# Nanobody edits at a helix-and-strand surface of ribosome-binding factor A

This site on ribosome-binding factor A from Oscillospiraceae posed a mixed chemical problem: an exposed strand offered backbone hydrogen bonds, while the nearby helices placed nonpolar side chains beside charged ones. A 120-residue nanobody had to accommodate both. All structures and binding effects were computed rather than measured.

Target: MASTKIERLNEDIKRELISIVSQMKDPRLDCFLTIMRVETAPDLTNAKVHISVLEGDQACEDAIKALKKGQGFIRGELSKRLHIKRSPEFTFVKDEGAAYAQKINEILRNINKNDN

Starting nanobody: QVQLQESGGGLVQAGGSLRLSCAASGSTGTLLFSDWDRQAPGKQRELVATIESSGTTNYADSVKGRFTISRDNAKNTVYLQMNSLKPEDTAVYYCNAVYMFSKKLAAFYWGQGTQVTVSS

A model of the two together, with the target as the first chain:
């Protein structure tokens, strides 16, 4: 099953973002964050990262600001981990696909009830 | 890197059966839920069935009683058993999943789809 070069890059970026974001210590990232998708532009210069945050819209906007402020760190880590000369510039946006975001939140609330 | 791969599609006569598989590979983390969606030519993608980490399942009304979603955790694979197939079930079927990688971080994944064609 072959993926396009861009689809493979999106998957690699997603994998590394999971690890990189877990290492970031900005308090605005102390929230439950789901990476929904990565969409890299065909010229590889920019990538849009769609996220959802359990705690709601304000927490999501705060997380986006933290990720944007941390862009240099994120891009530096990605270049090293993926062995690429130039990481795309990232735009972090709230995911507009409401059906999956709502389902994720409902299931997570049920899991958190069991975390007593 | 997590990858989802659908299989089991094909051509079948009305009234027949198919079993779709969605195998997850890579370091997946903990499954939160998995879905099967479908998209027929010229139509919007629609949800067919969901299985949650608890084992709870849900089905679209159009497939209730005919389709069964299930999971084999040891194989990291989700199945869709499709019985009593109708021409209206003809579509590309997509597997989706959300995995948790920590208490605070999850990610959404999807496969490339498998074609199901039901002839009258």
């Amino acid at each position: 099953m072959a993926s396009t070069k861009i689809e493979r890059l999106n998957e690699d970026i997603k994998r590394e973002l999971i690890s990189i974001v877990s290492q970031m210590k900005d308090p605005r990232l102390d929230c439950f964050l789901t990476i929904m998708r990565v969409e890299t532009a065909p010229d590889l210069t920019n990538a849009k990262v769609h996220i959802s945050v359990l705690e709601g819209d304000q927490a999501c906007e705060d997380a986006i600001k933290a990720l944007k402020k941390g862009q240099g760190f994120i891009r530096g880590e990605l270049s090293k981990r993926l062995h690429i000369k130039r990481s795309p510039e990232f735009t972090f946006v709230k995911d507009e696909g409401a059906a999956y975001a709502q389902k994720i939140n409902e299931i997570l609330r049920n899991i958190n009830k069991n975390d007593n | 890197q997590v990858q989802l791969q659908e299989s089991g599609g094909g051509l079948v006569q009305a009234g027949g059966s198919l079993r779709l598989s969605c195998a997850a590979s890579g370091s997946t983390g903990t499954l939160l839920f998995s879905d099967w969606d479908r998209q027929a030519p010229g139509k919007q993608r629609e949800l067919v069935a969901t299985i949650e980490s608890s084992g709870t399942t849900n089905y679209a009304d159009s497939v209730k009683g005919r389709f069964t979603i299930s999971r084999d955790n040891a194989k990291n694979t989700v199945y869709l058993q499709m019985n009593s197939l109708k021409p209206e079930d003809t579509a590309v079927y997509y597997c989706n999943a959300v995995y948790m990688f920590s208490k605070k971080l999850a990610a959404f994944y999807w496969g490339q789809g498998t074609q199901v064609t039901v002839s009258s």

Numbering is sequential along each chain and follows no antibody scheme. Each design was made from the parent, the best design up to that point.

## 1. L32F/M100Q

In the starting binder, Leu32 (CDR1) lay against target Ile107 and Leu108, and Met100 (CDR3) against target Phe32. When L32F/M100Q was introduced, the predicted complex was tighter, and this design became the parent. The new ring touched target Phe32 and Ile107, while binder Gln100 kept the methionine's contact. Elsewhere, binder Asp37 gained a salt bridge to target Lys103, though some hydrogen bonds were lost. Aromatic packing may have helped, but neither edit was isolated.

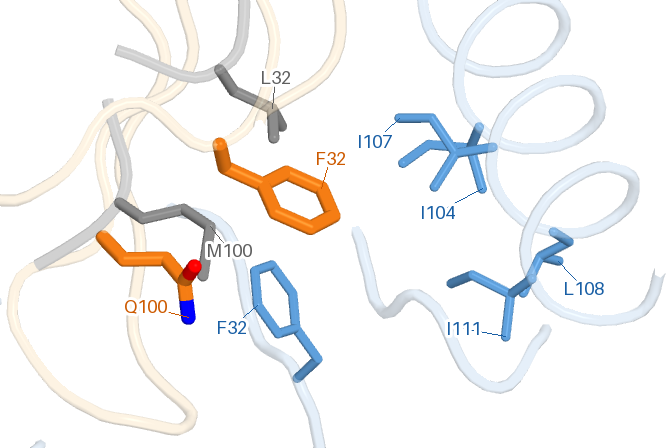
L32F/M100Q is shown with target Phe32, Ile107 and Leu108, with old side chains in gray, new ones in orange and target residues in blue. The close-ups each come from a single predicted structure, whose polar contacts are dashed; a bond that most other predictions lack is treated as absent in the text.

## 2. Q100Y/L105N

In CDR3, Gln100 touched target Phe32, and Leu105 covered target Ile18, Val21, Ser22 and Leu33. With Q100Y/L105N, predicted affinity decreased sharply, and the parent was kept. The binder could not be placed reliably. A polar amide probably suited the largely nonpolar patch poorly, although the bulky tyrosine may also have contributed.

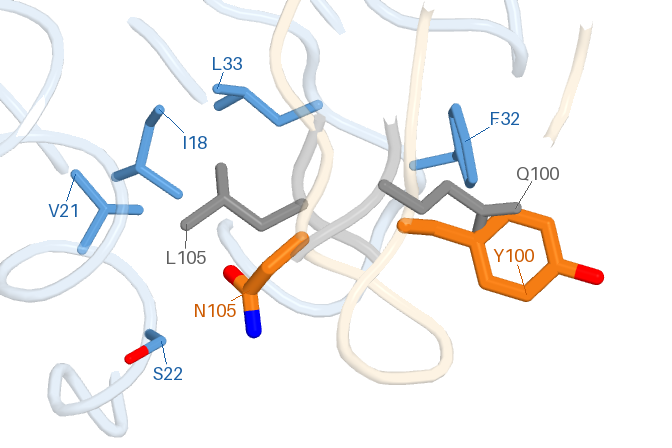
Q100Y/L105N is shown with target Ile18, Val21, Phe32 and Leu33.

## 3. L105M/F108Y

Binder Leu105 occupied that same patch. Phe108, also in CDR3, rested on target Met36 and Tyr100, and its backbone hydrogen-bonded to target Lys14 and Ile35. In silico, L105M/F108Y raised affinity, and both edits were carried forward. Methionine retained the leucine's contacts and also reached target Ile35, while tyrosine preserved those of phenylalanine. The longer, flexible methionine may have filled the patch better, but the edits could not be credited separately.

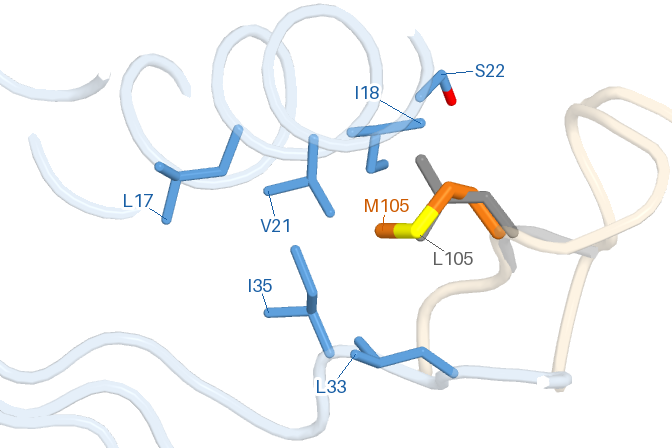
L105M is shown with target Ile18, Val21, Ser22, Leu33 and Ile35.

## 4. T50L

Thr50 in CDR2 had no persistent contact with the target. The binder was modified by T50L, and its predicted affinity rose, giving a new parent. Leucine packed against target Lys103 and Ile107, probably burying nonpolar surface beyond the reach of threonine. Hydrogen bonds also appeared from binder Asn58 to target Glu106 and Asn110, and from binder Tyr108 to target Lys103.

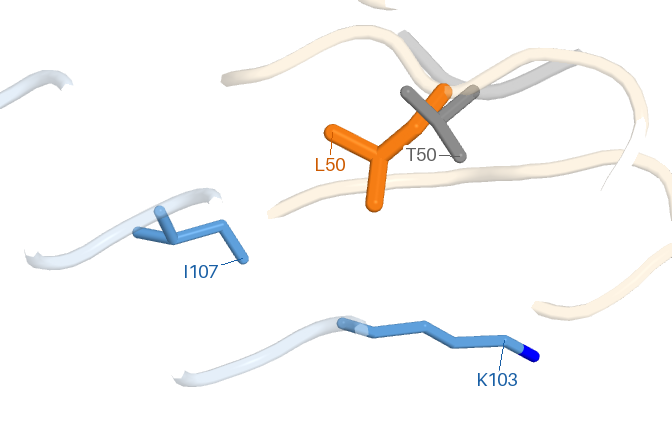
T50L is shown with target Lys103 and Ile107.

## 5. E52S

Glu52 in CDR2 touched target Ile107 and hydrogen-bonded to target Asn110. For E52S, binding was predicted to be essentially unchanged, and the parent was retained. Serine made no lasting contact, suggesting that the glutamate's interactions were worth little, perhaps because water competed for them.

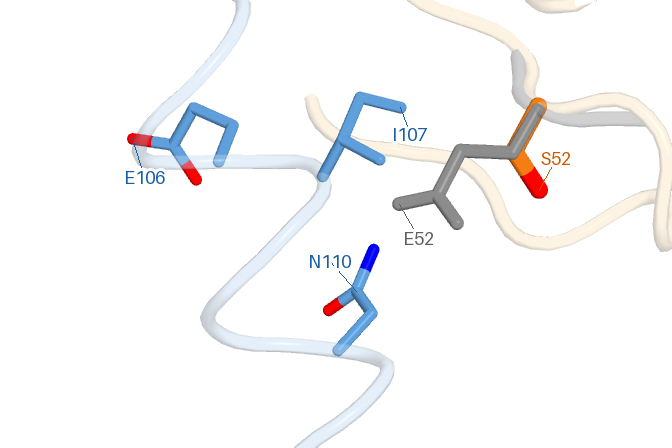
E52S is shown with target Glu106, Ile107 and Asn110.

## 6. F33W/F101I

Phe33 in CDR1 sat against target Tyr100, Lys103 and Ile107, and Phe101 in CDR3 against target Ile18. When F33W/F101I was introduced, the modelled complex was much weaker, and the pair was discarded. Tryptophan added target Ile104 and isoleucine still touched target Ile18, but binder Val98 lost target Tyr100. The larger ring may have disturbed neighboring packing, though this design could not apportion the loss.

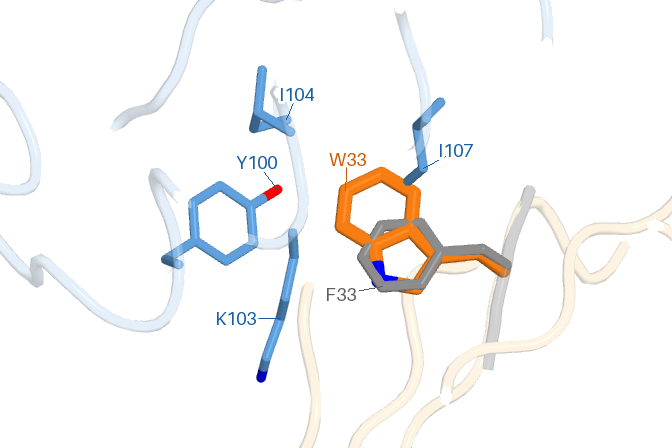
F33W is shown with target Tyr100, Lys103, Ile104 and Ile107.

## 7. F33W

Binder Phe33, lying on target Tyr100, Lys103 and Ile107, was next edited alone. With F33W, predicted affinity decreased, and the parent stood. Tryptophan again reached target Ile104, but binder Thr56, Val98 and Tyr108 lost interactions with target Asn110, Tyr100 and Lys103, respectively. The indole was probably too large for this space. The greater loss in design 6 suggested that F101I had carried an additional cost.

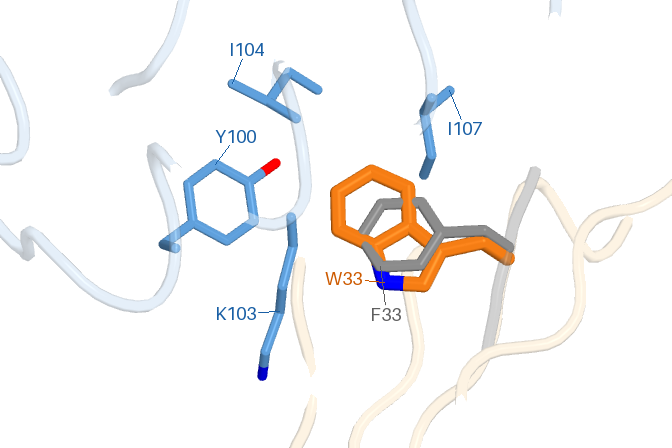
The single edit F33W is shown with target Tyr100, Lys103, Ile104 and Ile107.

## 8. Q100R

Binder Gln100 rested on target Phe32. In silico, Q100R did not appreciably alter affinity, and it was not adopted. Arginine touched the same ring, as methionine and glutamine had, suggesting that a flexible chain sufficed whether or not its tip was charged.

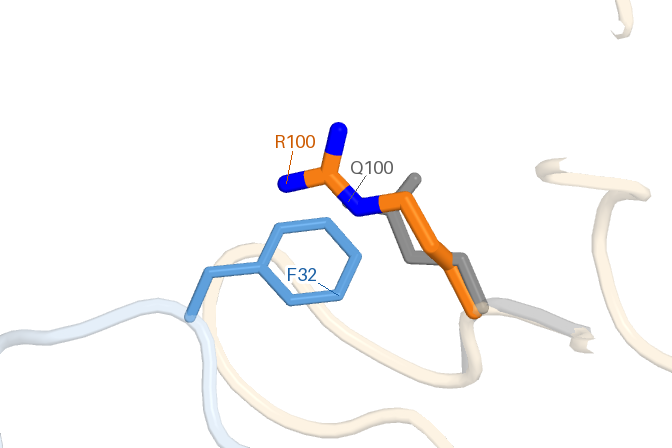
Q100R is shown with target Phe32.

## 9. F101W/Y109K

In CDR3, Phe101 contacted target Ile18, and Tyr109 lay along target Lys14. The binder was modified by F101W/Y109K, and its predicted affinity fell steeply, leaving the parent in place. No dependable binding mode emerged. Replacing a ring with a positive charge beside target Lys14 could have caused repulsion, and tryptophan may have fitted poorly, but neither explanation was tested alone.

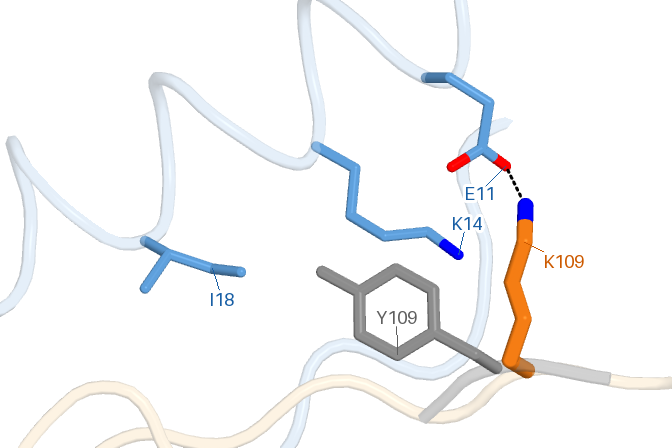
Y109K is shown with target Glu11, Lys14 and Ile18.

## 10. N58S

Asn58 in CDR2 hydrogen-bonded to target Glu106 and Asn110. For N58S, predicted binding was about that of the parent, which was kept. Serine retained these hydrogen bonds and also packed against the glutamate, so a hydroxyl apparently served as well as an amide.

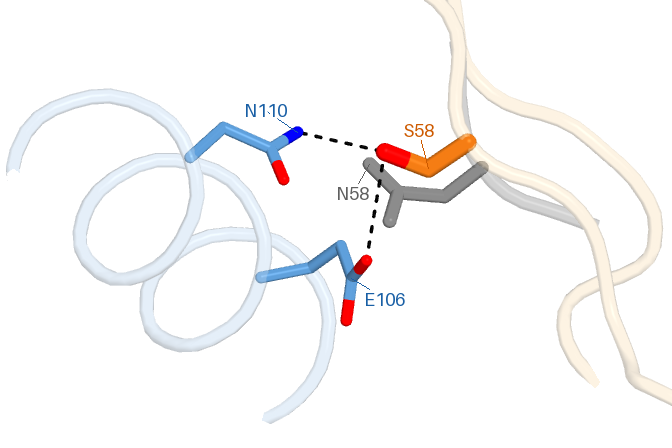
N58S is shown with target Glu106 and Asn110.

## 11. F101L/S102L

In CDR3, Phe101 lay on target Ile18, while Ser102 only grazed target Ser22. When F101L/S102L was introduced, the predicted complex was weaker, and neither edit was retained. Both leucines touched target Ile18 and binder Lys104 gained target Cys31, but binder Met105 lost target Ile35. Crowding or removal of the aromatic ring may have unsettled the loop.

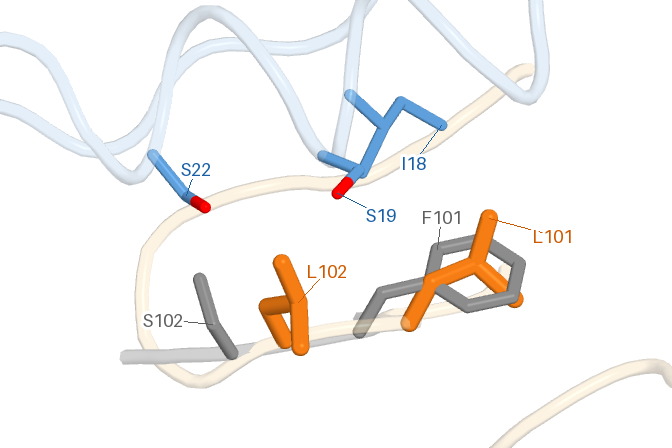
F101L/S102L is shown with target Ile18, Ser19 and Ser22.

## 12. D35N/A106P

Asp35 in CDR1 formed a salt bridge with target Lys103. Ala106 in CDR3 touched target Phe32 and Thr34 and paired its backbone with target Leu33 and Ile35. With D35N/A106P, expected affinity decreased greatly, and the design was set aside. Its position on the target was uncertain. Proline lacks the backbone NH used in strand pairing, and asparagine cannot form a salt bridge, so either edit could have been responsible.

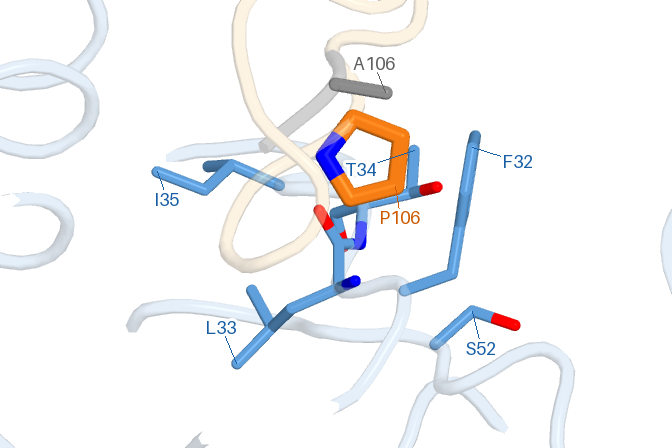
A106P is shown with target Phe32, Leu33, Thr34 and Ile35, with the variant superimposed on the parent's pose.

## 13. E52Y/K104I

Binder Glu52 contacted target Ile107 and Asn110, and Lys104 in CDR3 made a backbone hydrogen bond with target Leu33. In silico, E52Y/K104I lowered affinity substantially, and the parent was retained. Tyrosine packed against and hydrogen-bonded to target Glu106, Ile107 and Asn110, while isoleucine kept the backbone bond and added target Asp30 and Cys31. Binder Thr56 and Asn58 lost interactions with target Asn110, possibly through crowding, but the contacts did not explain so large a decline.

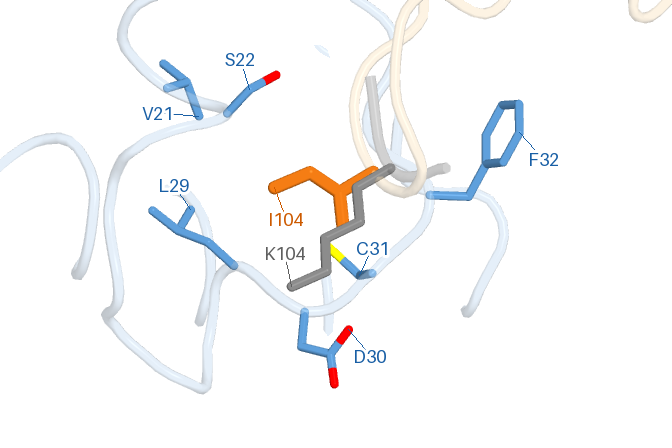
K104I is shown with target Leu29, Asp30, Cys31 and Phe32.

## 14. M105L/Y108R

Binder Met105 filled the patch between target Ile18 and Ile35. Binder Tyr108 lay on target Met36 and Tyr100 and hydrogen-bonded to target Lys103. The binder was modified by M105L/Y108R, and its predicted affinity fell markedly, so both edits were dropped. Leucine lost target Val21 and Ile35. Arginine kept the packing and backbone bonds but not the bond to target Lys103, and binder Thr56 and Asn58 also lost contacts. Because earlier parents had accommodated leucine, the positive charge near that lysine was the likelier cause, although it was not isolated.

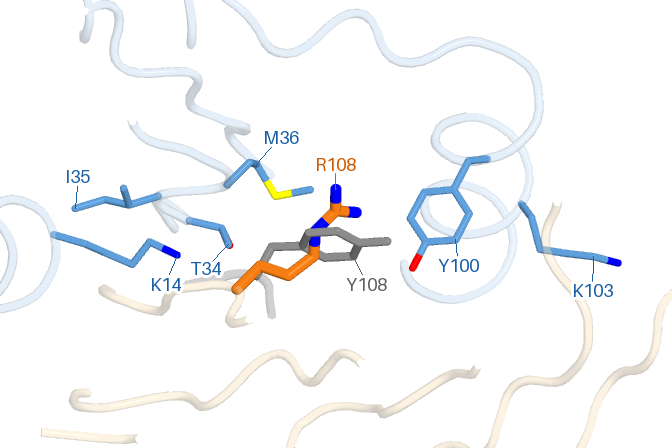
Y108R is shown with target Lys14, Met36, Tyr100 and Lys103.

## 15. K104G

Binder Lys104 engaged target Leu33 through its backbone. For K104G, the prediction was little different from the parent, which was kept. Glycine preserved the hydrogen bond, suggesting that the lysine side chain was dispensable.

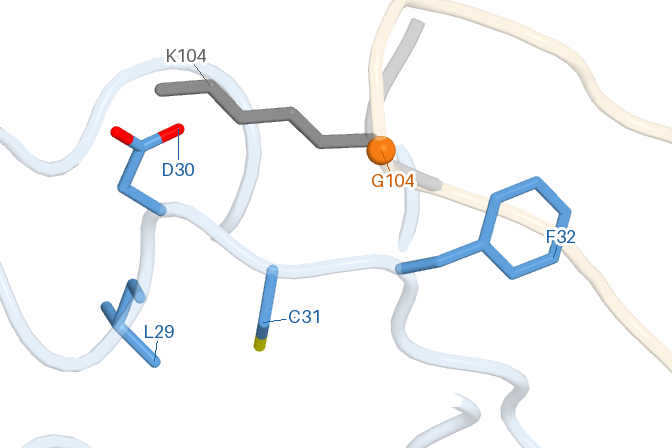
K104G is shown with target Leu29, Asp30, Cys31 and Phe32.

## 16. L50T/V98L

Binder Leu50 packed against target Lys103 and Ile107, and Val98 in CDR3 against target Tyr100. When L50T/V98L was introduced, the modelled complex was far weaker, and the pair was not adopted. Threonine again made no steady contact, and Leu98 touched target Phe32 and Thr34 instead. Binder Phe33 lost target Tyr100, and Thr56 and Asn58 also lost interactions. Reversing the edit of design 4 probably explained part of the decline, with the share of V98L unresolved.

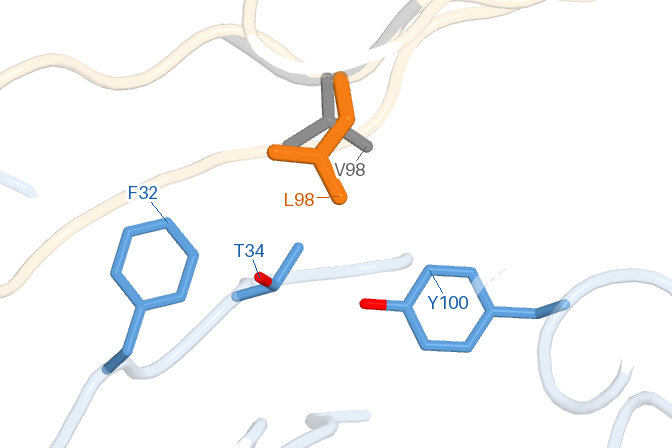
V98L is shown with target Phe32, Thr34 and Tyr100.

## Final design and site preferences

The best design overall was design 4, carrying L32F/T50L/M100Q/L105M/F108Y. It was predicted to bind far better than the starting nanobody, with a confidently modelled interface.

Final nanobody: QVQLQESGGGLVQAGGSLRLSCAASGSTGTLFFSDWDRQAPGKQRELVALIESSGTTNYADSVKGRFTISRDNAKNTVYLQMNSLKPEDTAVYYCNAVYQFSKKMAAYYWGQGTQVTVSS

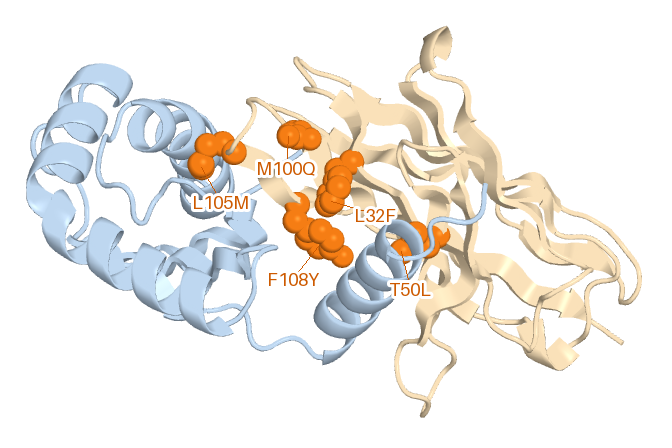
The final complex is shown with the target in pale blue, the binder in pale orange and side chains that differ from the start as orange spheres.

The predictions favored a CDR3 whose backbone, at binder positions 104, 106 and 108, paired with target Leu33 and Ile35. Around this strand, the preferred binder had methionine at 105 for the patch at target Ile18, phenylalanine at 101, and tyrosines at 108 and 109, although these preferences came from paired edits.

On the helix bearing target Lys103 and Ile107, single edits supported leucine over threonine at binder position 50 and phenylalanine over tryptophan at 33. The favored design also set binder Asp35 and Asp37 against target Lys103, Val98 against target Tyr100, and Phe32 against the target's own Phe32. Binder positions 52 and 58 tolerated serine, 100 arginine and 104 glycine.

Paired edits suggested avoiding proline in the pairing strand, a polar residue at binder position 105, positive charge at 108 or 109, and added bulk at 52 or 98. Overall, the predictions favored closely sized nonpolar side chains that filled gaps without displacing their neighbors.